A surface that mixes oily side chains with charged ones sets a binder two tasks: covering the nonpolar patches, and leaving nearby charges with either water or a partner. The site considered here, on a bacterial glyoxalase/fosfomycin resistance/dioxygenase domain-containing protein, is such a surface, formed mainly by a helix and loops. All structures and binding outcomes below come from computational prediction rather than measurement.

Target sequence: MNNQTLITVISVRESSDWYCEHLGLQKGHGGNHYEQLIYDNKLVLQLHCLDSDINHEALLRPDDSVGLGVLLWFSVVDFDVALDRLIKLKTVFDKKPFFNQYAKQWEVWFSDLDGYRIVLSGPSEYDIKPLECNWR

Starting 77-residue minibinder: MDEEAEKIYEKLQEKLEEEGFELAFAMIKKKEKDGKTYYKIKGQVEDEDGNLYAVSSAKYYSEEDIDEAVEAFKKNN

Predicted structure:
Amino acid sequence: MNNQTLITVISVRESSDWYCEHLGLQKGHGGNHYEQLIYDNKLVLQLHCLDSDINHEALLRPDDSVGLGVLLWFSVVDFDVALDRLIKLKTVFDKKPFFNQYAKQWEVWFSDLDGYRIVLSGPSEYDIKPLECNWR
Amino acid sequence: MDEEAEKIYEKLQEKLEEEGFELAFAMIKKKEKDGKTYYKIKGQVEDEDGNLYAVSSAKYYSEEDIDEAVEAFKKNN
Repeated sequence: MNNQTLITVISVRESSDWYCEHLGLQKGHGGNHYEQLIYDNKLVLQLHCLDSDINHEALLRPDDSVGLGVLLWFSVVDFDVALDRLIKLKTVFDKKPFFNQYAKQWEVWFSDLDGYRIVLSGPSEYDIKPLECNWR
Repeated sequence: MDEEAEKIYEKLQEKLEEEGFELAFAMIKKKEKDGKTYYKIKGQVEDEDGNLYAVSSAKYYSEEDIDEAVEAFKKNN
């Protein structure tokens, strides 16, 4: 069984470039209306433009906060390399890098161009001392 | 968590704040060589205007050299 998550975005071109730049993905089959994003010869995400026949608020921008329960989760072999890419791009993090004691792995949380939440997770050889939640 | 790495984090944070930067986060990697402990640092800092900067050391620093690492960051920014 393979997960082939499709998200709708305002600009397929801009989102495709953003994902390639921030996550090191490659473009697969696509154009202005649809794009496949590939990593290590595997489809990891699909992008589709907004369809005029579909309710845009239900698909593209839930006005919701926490509680919709959908995160775009990318598990990587080397968290330190992936994080280096993000900090060089001056990425603003929704949650700064931390160790998840239940999952036994490092995580960092950020958002894409359309506000989809992304979690990057994996092993790290760095020890971190994150500030407690009350600093932000 | 390693108490020595915690001291390095706090020292880095204090020194950066003296210079007008906020340490957003830092990850610290420890290495021991010839009975002495060294640290490699990766993280992000923020200035008063909200601009973000990467902090990444190419080498390991001893505890005594952390002030020098901060001064080098200031001169490059």

The binder meets the target with three strands and its first helix. Each trial edits the working design, the best binder so far.

Trial 1 makes Met27→Arg in the binder's first strand, where methionine rests against target Leu83, Pro97, Tyr126 and Ile128. The modelled interface deteriorates. Arginine forms a salt bridge with target Asp80 but leaves Pro97 and Ile128, so the new charge pair probably fails to repay the lost nonpolar packing.

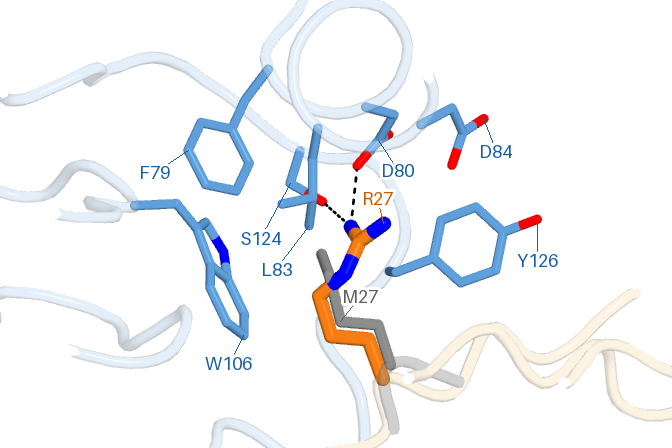
Met27→Arg, with the old side chain in gray, the new one in orange and target residues, including Asp80, Leu83 and Tyr126, in blue. Throughout, dashed lines are the polar contacts of just the one model drawn; the discussion ignores those that don't recur across predictions.

Trial 2 combines Tyr9→Phe in the first helix with Leu52→Phe in the third strand. The tyrosine touches target Lys129 and Leu131, and the leucine touches target Lys90 and Val92. The calculation disfavors the pair. Phe9 has no lasting contact and Phe52 keeps only Val92, so either edit could be responsible.

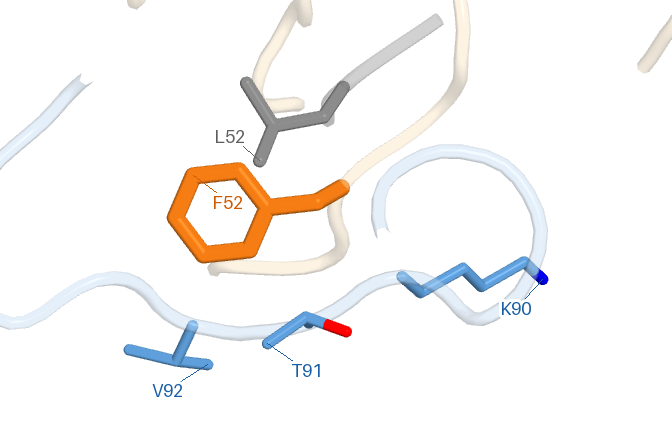
Leu52→Phe beside target Lys90, Thr91 and Val92.

Trial 3 pairs Met1→Ile, at the chain's start against target Lys129, with Ile28→Val, where the first strand makes a backbone hydrogen bond to target Asp127. The prediction is essentially unchanged, and the edits are not kept. Ile1 meets target Pro130, while Val28 preserves the hydrogen bond, which uses no side-chain atoms.

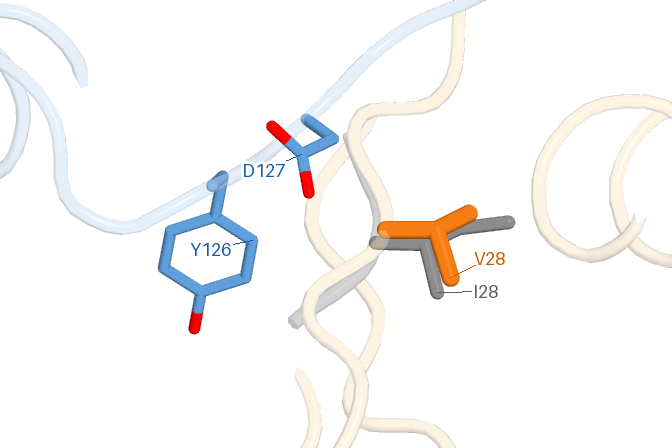
Ile28→Val near target Tyr126 and Asp127.

Trial 4 introduces Phe25→Ile and Gln44→Ile. The first-strand phenylalanine lies among target Ile87, Phe93, Lys96 and Pro97, while the second-strand glutamine touches Phe93 and hydrogen-bonds to the backbone of target Thr91. The predicted loss is large. No reliable bound arrangement emerges; removing a broad ring and a hydrogen-bonding amide together may leave too little to position the binder.

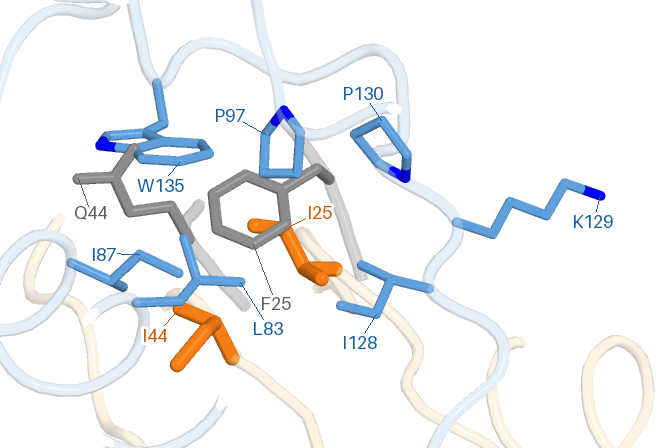
Phe25→Ile and Gln44→Ile, with target residues including Leu83, Ile87, Pro97 and Trp135.

Trial 5 reverses a charge in the first helix with Glu10→Lys, at a position without steady target contact. The modelled interface improves, and Lys10 joins the working design. The lysine has no steady partner either, although binder Lys42 gains a salt bridge to target Asp80. An indirect electrostatic effect is possible, but the contacts do not settle the cause.

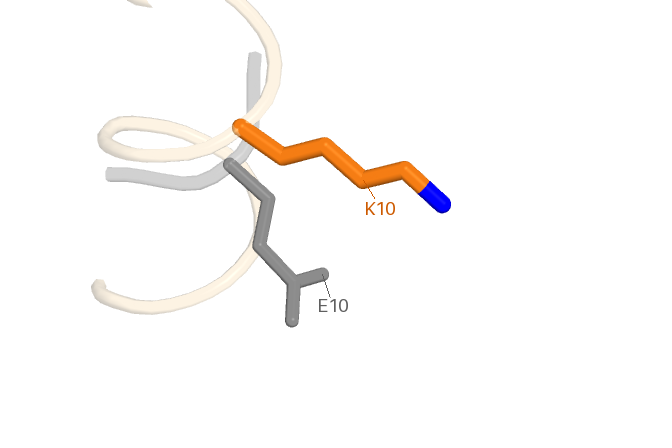
Glu10→Lys, with no target residue close enough to be drawn.

Trial 6 tests Gln44→Tyr, replacing the side chain that bonds to the backbone of target Thr91 and leans on Phe93. It is strongly disfavored by the calculation. Tyrosine meets target Ile87 instead, the binder shifts, and its Phe25 and Met27 lose target Phe93 and Pro97, respectively. The rigid ring apparently cannot reproduce glutamine's hydrogen-bond geometry.

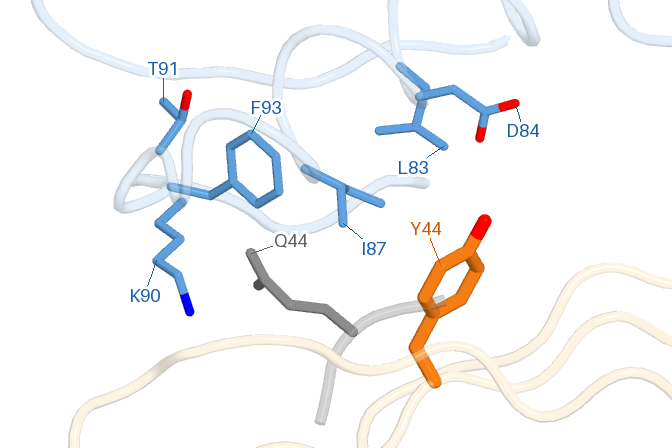
Gln44→Tyr among target residues including Ile87, Thr91 and Phe93.

In trial 7, Lys29→Trp changes a first-strand residue that lies along target Glu125 and Tyr126 and pairs its charge with the glutamate. The modelled interface deteriorates sharply. Tryptophan touches both neighbors but cannot form the salt bridge, and binder Lys42 loses its bridge to target Asp80. Bulk seems a poor substitute for complementary charge here.

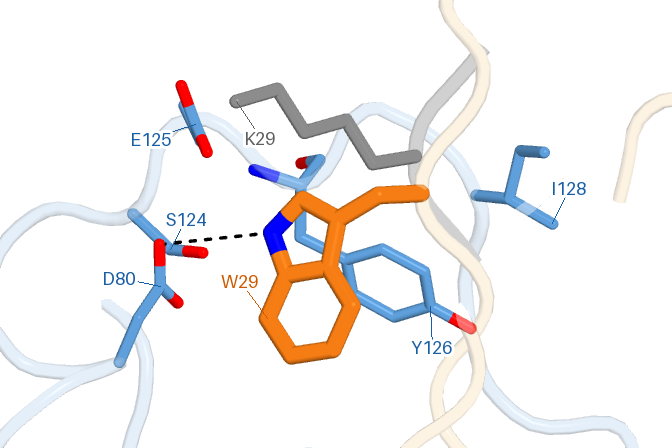
Lys29→Trp beside target Ser124, Glu125 and Tyr126.

Trial 8 makes Glu6→Asp and Met27→Tyr. In the working design, the helical glutamate has no steady partner, while methionine nestles among target Phe79, Leu83, Pro97, Trp106 and Tyr126. A large predicted loss follows. Asp6 only grazes target Lys129, and Tyr27 retains just Leu83 and Tyr126. A stiff ring may fit this pocket less well than flexible methionine, though the edits are not separated.

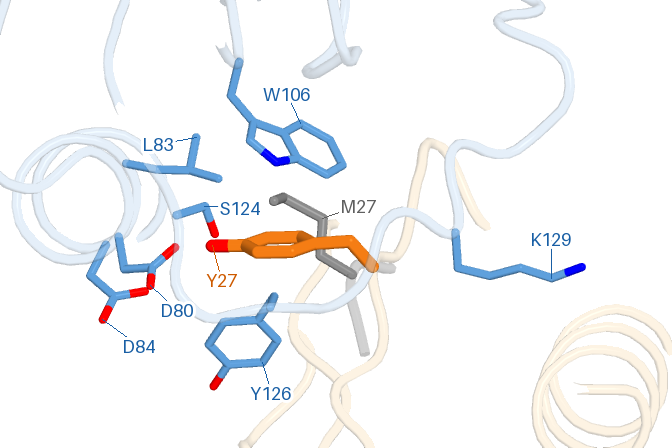
Met27→Tyr with target Leu83, Trp106 and Tyr126 among its neighbors.

Trial 9 applies Lys42→Val in the second strand. The lysine forms salt bridges with target Asp80 and Asp84, bonds to the Asp80 backbone, and lies against Leu83, Asp84 and Tyr126. The calculation disfavors the edit. Valine keeps only Tyr126, suggesting that it is too short to offer much packing in exchange for the lost polar contacts.

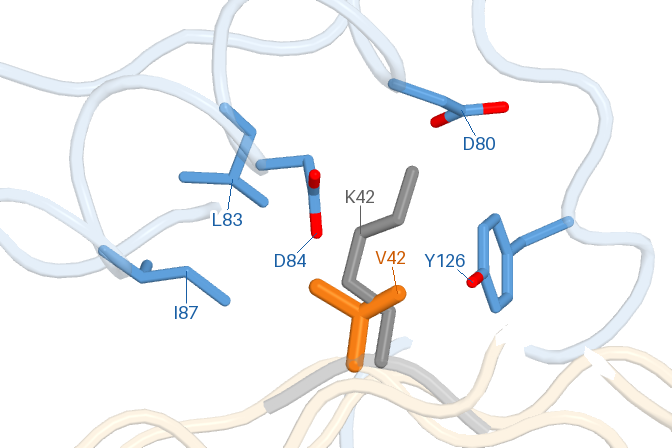
Lys42→Val facing target Asp80, Leu83, Asp84 and Tyr126.

Trial 10 tries Ala26→Leu, at a first-strand position with no regular target contact. The result is a predicted loss. Leucine finds no partner, and the salt bridge to target Glu125 passes from binder Lys29 to Lys40, with Lys29 turning to target Asp127. The added bulk may act indirectly, by altering how the strand sits.

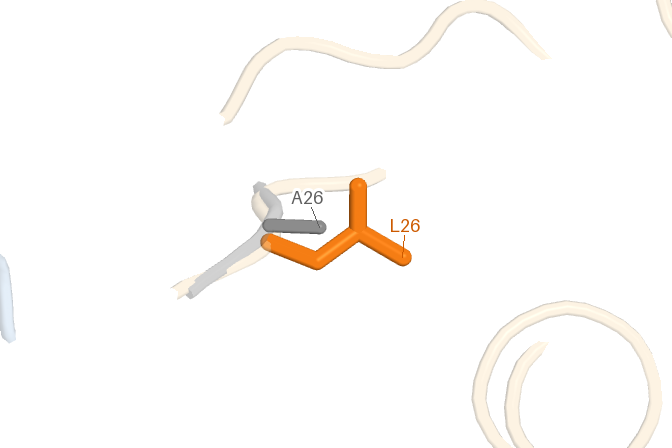
Ala26→Leu, with no target residue near enough to show.

Trial 11 makes Ala54→Ile in the third strand, where alanine's methyl group meets target Ile87. The modelled interface deteriorates markedly. Isoleucine reaches target Lys88 as well as Ile87, while binder Lys30 loses target Ile128. The contacts do not explain so large a change, though a branched side chain could crowd this close approach to the target helix.

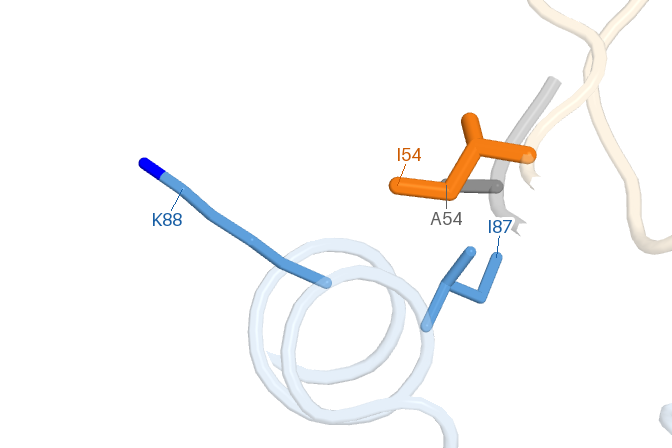
Ala54→Ile against target Ile87 and Lys88.

Trial 12 revisits the noncontacting first-strand alanine with Ala26→Asp. The calculation strongly disfavors it. Aspartate merely brushes target Lys129 and Pro130, and binder Lys29 again yields its Glu125 salt bridge to Lys40. Since both oily and acidic replacements fare worse, small size may be what matters at position 26.

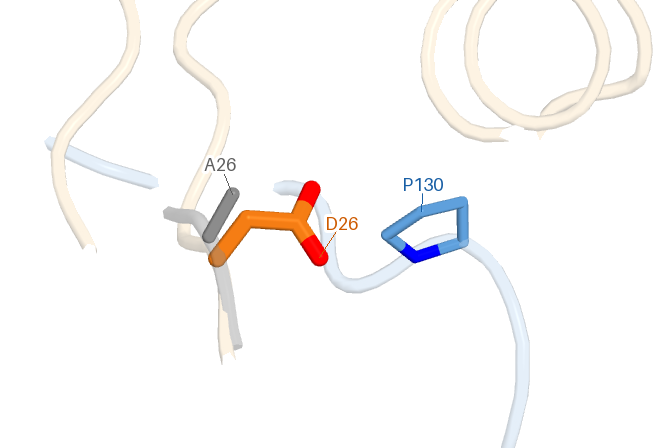
Ala26→Asp near target Pro130.

Trial 13 combines Lys10→Glu with Gln13→Arg, both at helix positions lacking steady target contacts. This brings a predicted loss. Neither new residue engages the target, and binder Met27 loses target Phe79. Undoing the earlier lysine edit is a plausible cause, but arginine's share is unknown.

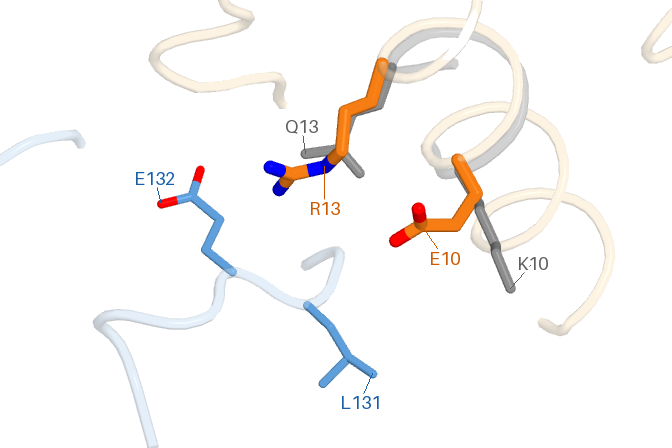
Gln13→Arg and Lys10→Glu, with target Leu131 and Glu132.

Trial 14 tests Ile41→Met, at a second-strand residue that only skims target Tyr126. The modelled interface deteriorates. Methionine is equally peripheral, while target Ile128 trades binder Asp2 and Lys30 for Met27. These changes give no clear explanation, although isoleucine's general preference for strands may contribute.

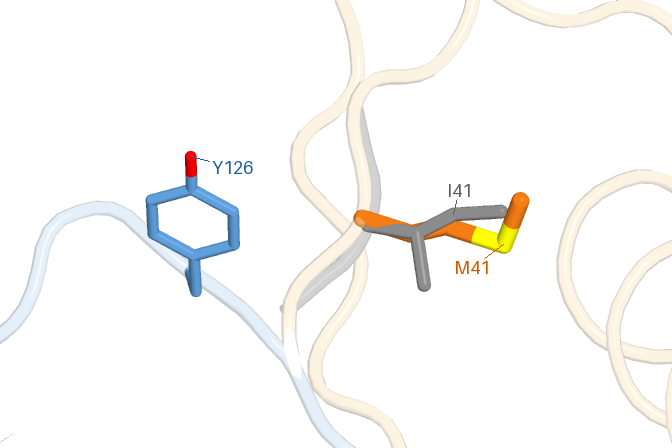
Ile41→Met near target Tyr126.

Trial 15 joins Met27→Gln, in the pocket lined by target Leu83, Pro97 and aromatic rings, with Leu52→Phe, over target Lys90 and Val92. The predicted loss is large, and the binder shifts. Gln27 hydrogen-bonds to target Asp80 but gives up Phe79, Pro97 and Trp106, while Phe52 touches only Val92. This echoes the polar-for-nonpolar trade of trial 1, without isolating either edit.

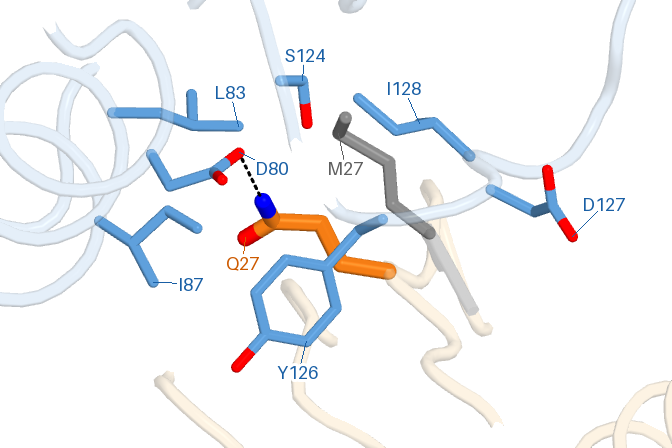
Met27→Gln among target Asp80, Leu83, Tyr126 and Ile128.

Trial 16 makes Lys29→Tyr, replacing the salt-bridge partner of target Glu125, and Gly43→Trp, where the second strand just grazes target Ile87. The pair is heavily disfavored by the calculation. The binder can no longer be placed with confidence, so lost charge pairing and crowding by tryptophan remain only possible explanations.

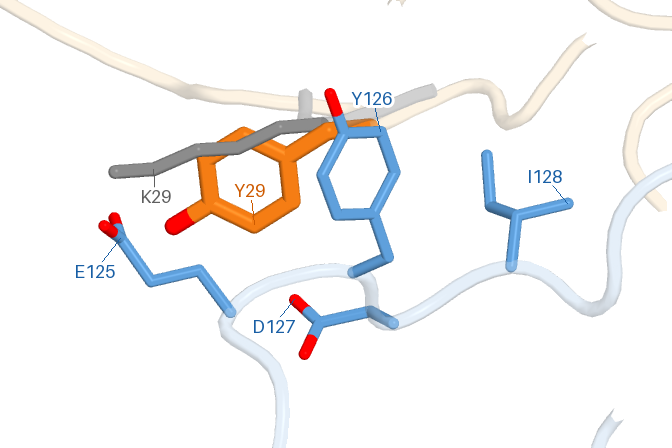
Lys29→Tyr with target Glu125, Tyr126, Asp127 and Ile128.

Trial 17 introduces Ile28→Phe, at a residue whose backbone now hydrogen-bonds to those of target Asp127 and Ile128. There is a predicted gain, and Phe28 enters the working design. It keeps the backbone pairing and adds packing against Ile128, while binder Phe25 gains target Trp135. Valine made little difference in the paired edit of trial 3, so the ring's longer reach probably supplies the benefit.

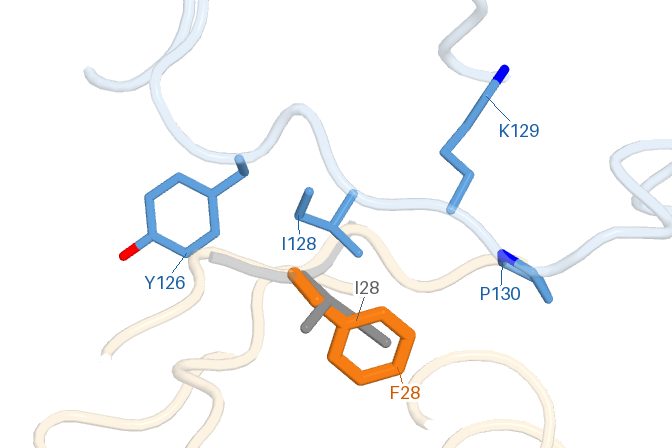
Ile28→Phe beside target Tyr126, Ile128, Lys129 and Pro130.

Trial 18 tries Leu52→Glu, where leucine covers target Lys90 and Val92. The modelled interface deteriorates severely. Glutamate makes only glancing contact with this loop and forms no salt bridge with Lys90, and binder Gln44 loses its hold on target Thr91 and Phe93. Leucine's nonpolar shape may help seat this edge, a role that a nearby opposite charge does not necessarily fill.

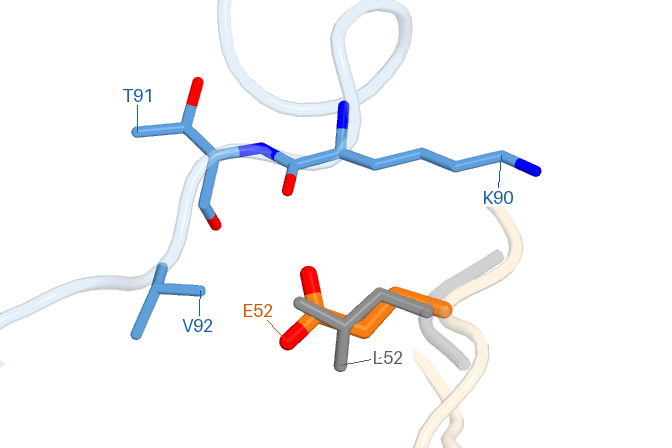
Leu52→Glu next to target Lys90, Thr91 and Val92.

Trial 19 combines Phe25→Trp and Lys42→Leu. The phenylalanine contacts target Ile87, Phe93, Lys96, Pro97 and Trp135; the lysine bridges to target Asp84 and touches Asp80, Leu83 and Tyr126. The calculation favors the pair, and both edits are kept. Trp25 retains the ring's partners and adds Leu83, while Leu42 loses the salt bridge but rests on Asp84 and Tyr126. Broader aromatic coverage may outweigh the lost charge, and leucine reaches further than valine did, but neither edit can be credited alone.

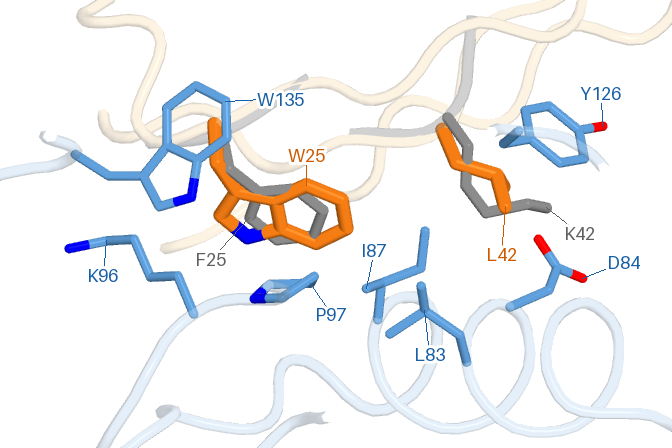
Phe25→Trp and Lys42→Leu among target residues including Leu83, Asp84, Pro97, Tyr126 and Trp135.

The best design overall carries Glu10→Lys, Phe25→Trp, Ile28→Phe and Lys42→Leu, and shows a large predicted gain over the start, with a confidently modelled interface.

Final sequence: MDEEAEKIYKKLQEKLEEEGFELAWAMFKKKEKDGKTYYKILGQVEDEDGNLYAVSSAKYYSEEDIDEAVEAFKKNN

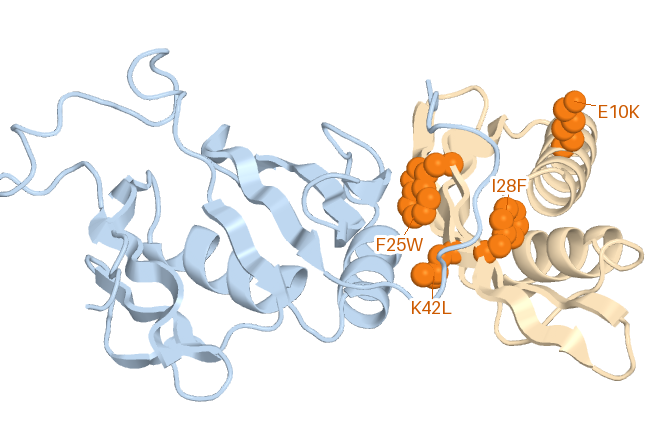
The whole final complex, with the target in pale blue, the binder in pale orange and side chains that differ from the start as orange spheres.

For this target, the predictions favor a first strand with a broad aromatic ring at binder position 25 and flexible, nonpolar methionine at 27, together covering the patch around target Leu83 and Pro97. They also favor phenylalanine at 28, combining backbone pairing with packing on target Ile128, and lysine at 29 opposite target Glu125. On the other strands, they prefer glutamine at 44 to bond with the target's Thr91 backbone and leucine at 52 against its Val92. Leucine at 42 is supported only alongside Trp25, and lysine at 10 is favored without direct contact.

The calculations argue against enlarging the binder's alanines at 26 and 54, shortening position 42 to valine, placing methionine at 41, or putting aromatic rings at 29 and 44. They also disfavor trading nonpolar packing at 27 or 52 for a charge, even when an opposite charge lies close by on the target.